Target, a bacterial TfoX N-terminal domain-containing protein: MGTKGDKLTPVSQAAAEQLVSRLAKVEGISAKKMFGGHGIFHQGKMFGIVDSKGNVYFKVNDSSYKKYAEQDSHKHGKMPYYSVPVKVLENEVTLLEWAWESIEISKL

Starting design, a 68-residue minibinder: QSPFASLKEQDIAFVKDLKELVEESKGSPKEFEKAKKEMFEIVRKRGKRVGQEKPLLLLAKELIKKLQ

The two are predicted to dock like this:
Amino acid sequence: MGTKGDKLTPVSQAAAEQLVSRLAKVEGISAKKMFGGHGIFHQGKMFGIVDSKGNVYFKVNDSSYKKYAEQDSHKHGKMPYYSVPVKVLENEVTLLEWAWESIEISKL
Amino acid sequence: QSPFASLKEQDIAFVKDLKELVEESKGSPKEFEKAKKEMFEIVRKRGKRVGQEKPLLLLAKELIKKLQ
């Protein structure tokens, strides 16, 4: 999530704010500043990460990770989070659908 | 009986995710110490909210200990 640096990067803050705004139809979405980036939460459960460079990751499981990997997404370290494909990020309906899937995964 | 028996799976998973994020700063001793402090504050707040502060902090401490 975070990288070396004295302060939170403007890129991470802007990306997190934009993501929360774009997901606003879902009540209870929030971002918390963490480790130089942001954790993205629904009702206190983390389902997304915005890293220090502004990259967006969603939580996956055994059934969902494949569609991320097929879209040239990459895993966030050892965590069950994959970068959100550009195709998904550029479509509001698709973004909400994939976010909701990750929200449901975060509650298992 | 395990000292973690009262913890819900979702809270255990959250602390494990935080530990992975802390591990990412391990290559910088200064950032690593900062990340550890940040993790314990986040875990403490979560623990108070869910009524499990002591066992959740213990879990965080054990996971961080294994990184060192």

The site centred on the target's hydrophobic residues M34, F35, F41, M46 and M79, bordered by several lysines. In the starting design, binder helix 1 laid F14 against target F41 and M46, and ran past the target loop bearing H76, K78 and M79. Helix 2 covered target M34, and side chains from both helices surrounded target F35. All structures and outcomes here were computed, and experiments might show different effects on binding.

Each trial was compared with the reference, meaning the best design up to that point, initially the starting design. All mutations were in the binder.

## Trial 1: E9P

E9P replaced a helix 1 glutamate that had no persistent contact with the target. Predicted affinity was essentially unchanged, and the mutation was not kept. P9 made no lasting contact either. Proline often disrupts helices, but was probably tolerated here because it lay early in the helix and outside the interface.

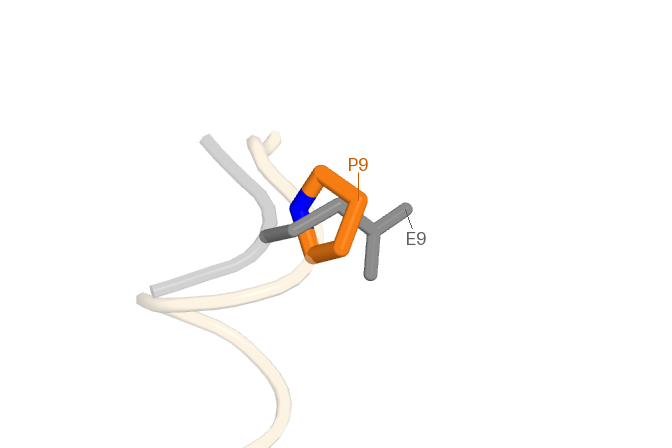
The E9P site, with no target residue near enough to draw; close-ups show the old side chain in gray, the new one in orange and target residues in blue. Throughout, dashed lines are the polar contacts of just the one model drawn; only those that persist from model to model count as bonds in the text.

## Trial 2: E20Y and R46Y

Tyrosines replaced E20 in helix 1, which rested against target K78 and M79, and R46 in helix 2, which hydrogen-bonded to the backbone of target G44. The pair gave a predicted gain and became the reference. Y20 kept the same partners, while Y46 lay against target G44 and K45. Elsewhere, binder Q10 engaged target K107 and L108, and binder M39 eased away from target F35. An uncharged ring may suit the surroundings of K45 better than arginine, although this trial alone could not separate the two mutations.

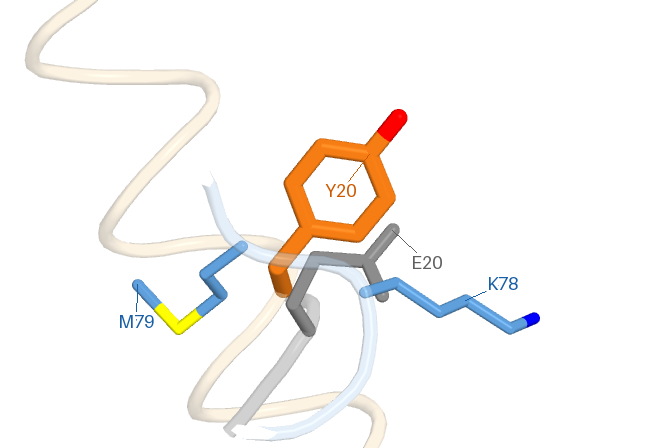
E20Y beside target K78 and M79.

## Trial 3: A35S and M39R

Both mutations fell in helix 2, where A35 sat against target F35 and M39 only grazed it. Predicted affinity fell sharply, and neither was retained. The variant could not be placed reliably on the target. Added polarity and charge may have spoiled the hydrophobic seat for F35, but the share of each mutation was unresolved.

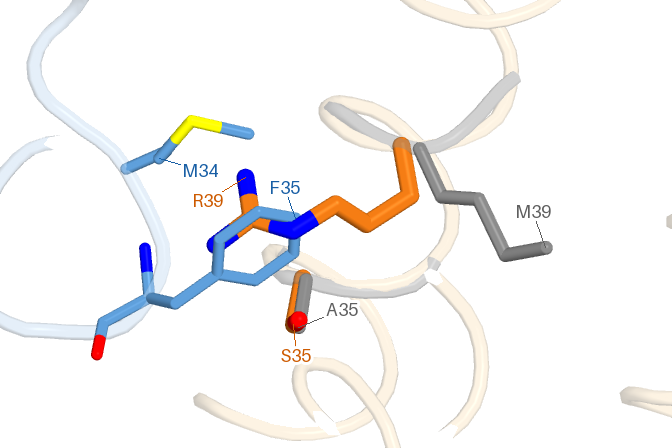
A35S and M39R laid onto the reference pose, with target M34 and F35.

## Trial 4: Q10S

Q10S shortened a helix 1 residue that touched target K45, K107 and L108 and hydrogen-bonded to the K107 backbone. The result was a large predicted gain, and this variant became the reference. S10 preserved the interactions with K107 and L108 and added a hydrogen bond to K45. The compact hydroxyl side chain probably fitted this polar corner better, even though binder K8 now lay near the like charge of target K45.

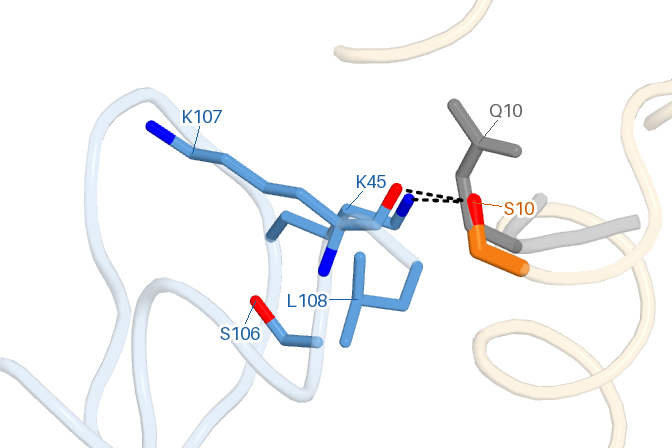
Q10S among target K45, S106, K107 and L108.

## Trial 5: Y46N

Y46N put a small amide in place of the helix 2 ring that covered target G44 and K45. The variant was predicted to bind much worse, so Y46 stayed. N46 made only glancing contact with target Q43, G44 and K45, and a new backbone hydrogen bond between binder S10 and target L108 did not compensate. Asparagine was probably too short to span a gap that both arginine and tyrosine had crossed.

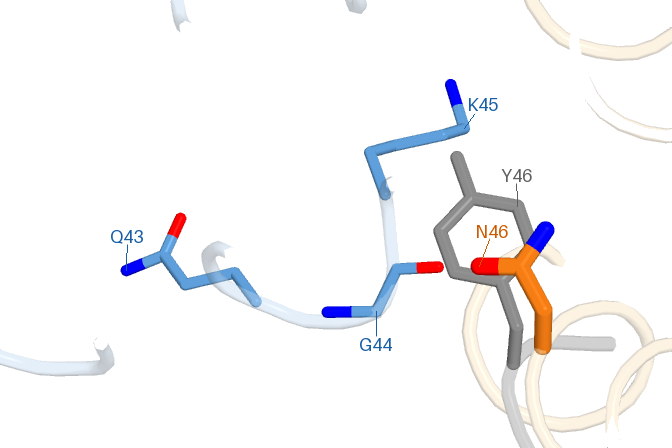
Y46N opposite target Q43, G44 and K45.

## Trial 6: E24M

E24M removed a helix 1 carboxylate that lay against target H76 and hydrogen-bonded to it. The mutation was predicted to destabilize the complex severely and was dropped. No dependable binding geometry emerged, leaving the contacts of M24 unknown. Methionine is a poor hydrogen-bond partner, so the loss suggested that the polar link to H76 helped anchor this end of the helix.

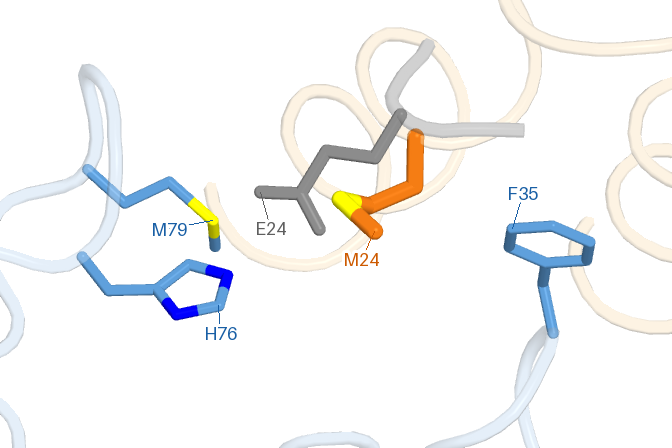
E24M superimposed on the reference pose, with target F35, H76 and M79.

## Trial 7: Y20V and L21F

Two neighbours in helix 1 changed together: Y20, which contacted target K78 and M79, and L21, which contacted target M46 and M79. A large predicted loss followed, and the reference stood. V20 retained both partners, whereas F21 met target F35, I49, H76 and M79 but not M46. The bulky ring may have shifted the helix, or valine's low helix propensity may have weakened it. The paired mutations did not distinguish these explanations.

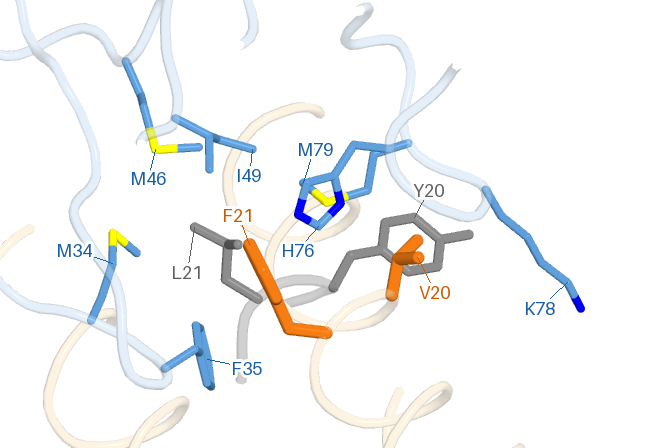
L21F and Y20V with nearby target residues, including F35, M46, I49, H76, K78 and M79.

## Trial 8: Y20E

Y20E restored the starting glutamate where tyrosine leaned on target K78 and M79. Predicted affinity held about level, and the reference kept Y20. E20 touched only M79, so the ring and its contact with K78 appeared dispensable. By inference, R46Y had supplied most of the predicted gain in trial 2.

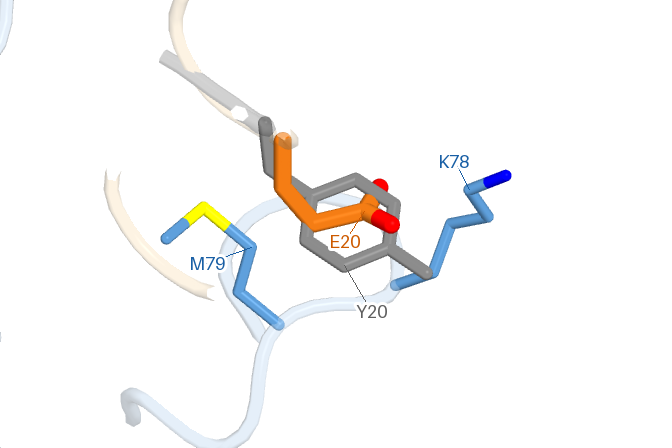
Y20E next to target K78 and M79.

## Trial 9: D17W

D17W replaced a helix 1 aspartate that formed a salt bridge with target K59, hydrogen-bonded to target Y81, and nestled against both that tyrosine and target M79. Predicted affinity fell steeply, and D17 was retained. The variant's position on the target was too uncertain to assign contacts. Tryptophan removed the charge that paired with K59 and was probably also too large for the space.

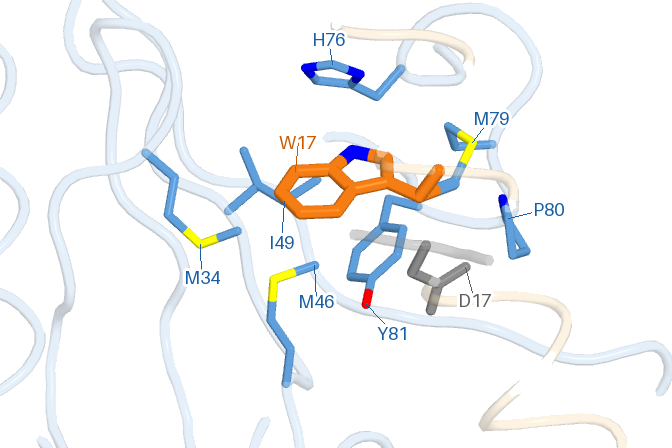
D17W with surrounding target residues, including M46, M79, P80 and Y81.

## Trial 10: S25K

S25K lengthened a helix 1 residue that only brushed target F35. The variant was predicted to bind better and became the reference. K25 donated a hydrogen bond to the F35 backbone, probably because lysine could reach a carbonyl that serine could not. Among other shifts, binder E38 settled against target F35 and binder D17 against target M46, which may also have contributed.

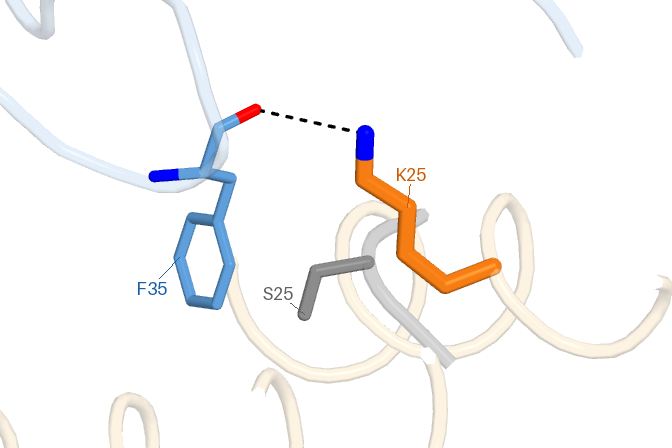
S25K beside target F35.

## Trial 11: E38V

E38V altered a helix 2 residue that lay along target M34 and F35 and hydrogen-bonded to the F35 backbone. Predicted affinity fell, and the mutation was not carried forward. V38 scarcely reached target K32, M34 and F35, and binder I42 also lost its contact with F35. Although the patch was hydrophobic, valine apparently lacked the length to cover it, and its side chain offered no hydrogen bond.

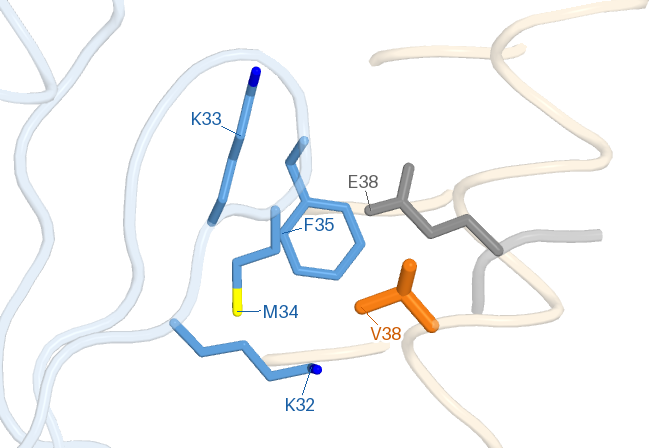
E38V facing target K32, K33, M34 and F35.

## Trial 12: A35Y

A35Y introduced a large ring in helix 2, where alanine's methyl group met target F35. This was predicted to destabilize the complex, leaving the reference unchanged. Y35 still touched F35 and hydrogen-bonded to the backbone of target F35 and G36, but binder K25 lost its own bond to F35. The tyrosine may have displaced an interaction worth more than those it added.

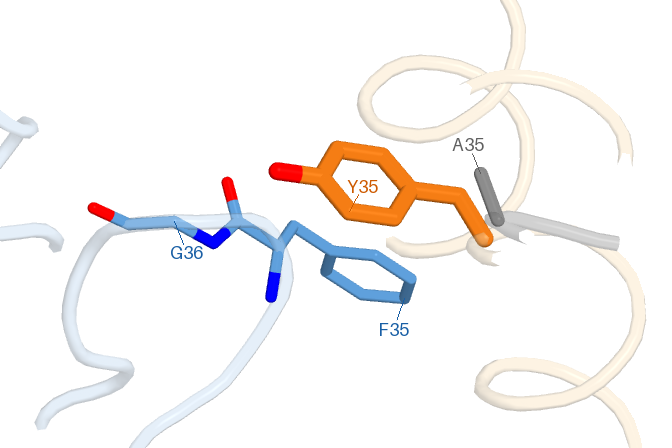
A35Y with target F35 and G36.

## Trial 13: F14W

F14W enlarged the helix 1 aromatic residue seated on target F41 and M46. The predicted loss was large, and F14 remained. W14 contacted target K45 and M46 but no longer F41, while binder D17 lost its packing against target M46 and M79. The indole probably fitted the phenylalanine's seat poorly and disturbed the next turn of the helix.

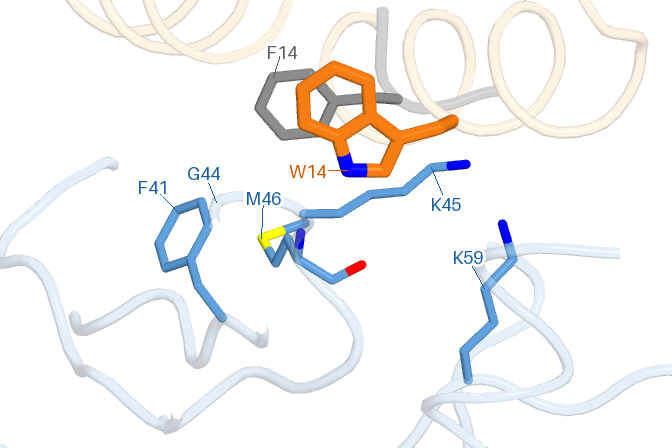
F14W among target F41, G44, K45, M46 and K59.

## Trial 14: D17I and I42R

D17I removed the helix 1 aspartate that bonded to target K59 and Y81 and touched target M46 and M79. I42R placed a charge where helix 2 covered target M34 and F35. Together they were predicted to destabilize the complex greatly, and both were discarded. No trustworthy bound arrangement was obtained. Either the loss of the salt bridge or the burial of arginine could have been responsible; the former would agree with D17W.

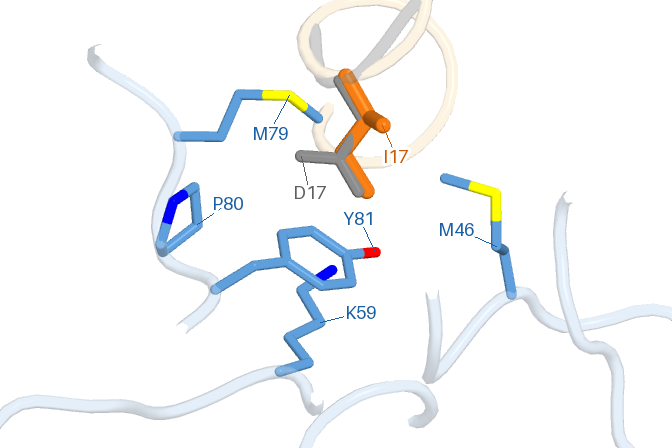
D17I laid onto the reference pose, with target M46, K59, M79, P80 and Y81.

## Trial 15: A35K

A35K substituted a long, charged side chain for the helix 2 alanine adjoining target F35. The variant was predicted to bind worse and was set aside. K35 maintained contact with F35 and formed a salt bridge with target D6, yet the hydrogen bond from binder K25 to the F35 backbone disappeared. As with tyrosine, a larger residue here seemed to compete with K25 for room at the loop.

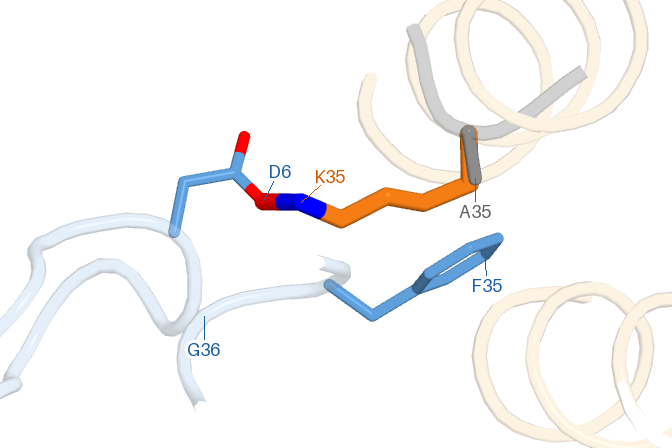
A35K near target D6, F35 and G36.

## Trial 16: Y20P and R49Y

Y20P changed the helix 1 residue lying on target K78 and M79, and R49Y removed a helix 2 positive charge close to target K32. Predicted affinity fell by a wide margin, and neither mutation was adopted. Y49 contacted target Q43 and G44 and hydrogen-bonded to the Q43 backbone. P20 touched only K78, and binder D17 lost its hydrogen bond to target Y81 and its packing on target M46 and M79. Proline probably distorted the middle of the binding helix, although an effect of R49Y could not be excluded.

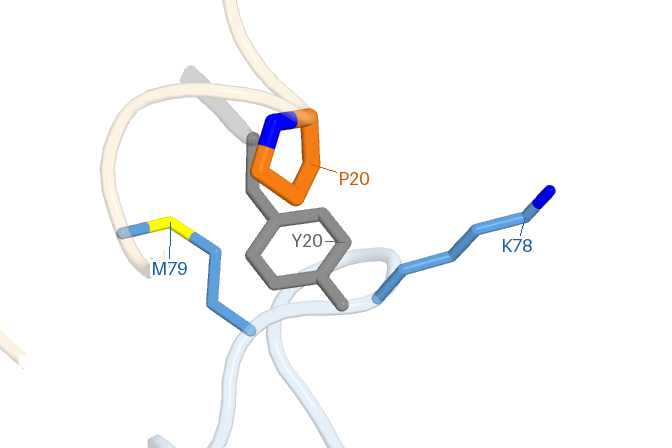
Y20P alongside target K78 and M79.

## Overall best design and target preferences

The best design was the reference established in trial 10: QSPFASLKESDIAFVKDLKYLVEEKKGSPKEFEKAKKEMFEIVRKYGKRVGQEKPLLLLAKELIKKLQ

It carried Q10S, E20Y, S25K and R46Y, and was predicted to bind much better than the starting design, with a confidently modelled interface.

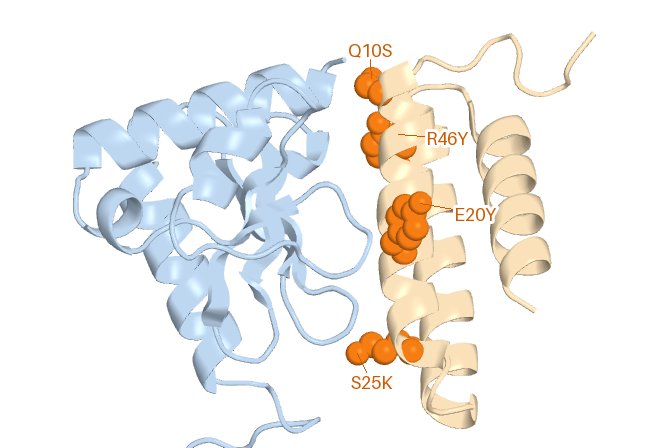
The whole final complex, with the target in pale blue, the binder in pale orange and side chains that differ from the start as orange spheres.

The predictions favored a closely fitted hydrophobic centre. Binder L18, L21, V22, A35 and I42 enclosed target F35, while binder F14 covered target F41 and M46. Size mattered: phenylalanine was preferred to tryptophan at position 14, and alanine to tyrosine or lysine at position 35.

Around that centre, they favored polar side chains of the appropriate reach. These were a small hydroxyl at binder position 10 for target K45, aspartate at 17 for target K59 and Y81, glutamate at 24 for target H76, and lysine at 25 with glutamate at 38 for the target F35 backbone. Tyrosine was the best residue tried at position 46, beside target K45, whereas position 20 accepted tyrosine and glutamate about equally.

The predictions disfavored exchanging the acidic anchors for hydrophobic residues, shortening positions 38 or 46, and adding bulk at 14 or 35, even when it created new contacts. On the less certain evidence of paired mutations, they also argued against arginine in the hydrophobic centre and proline in the middle of helix 1.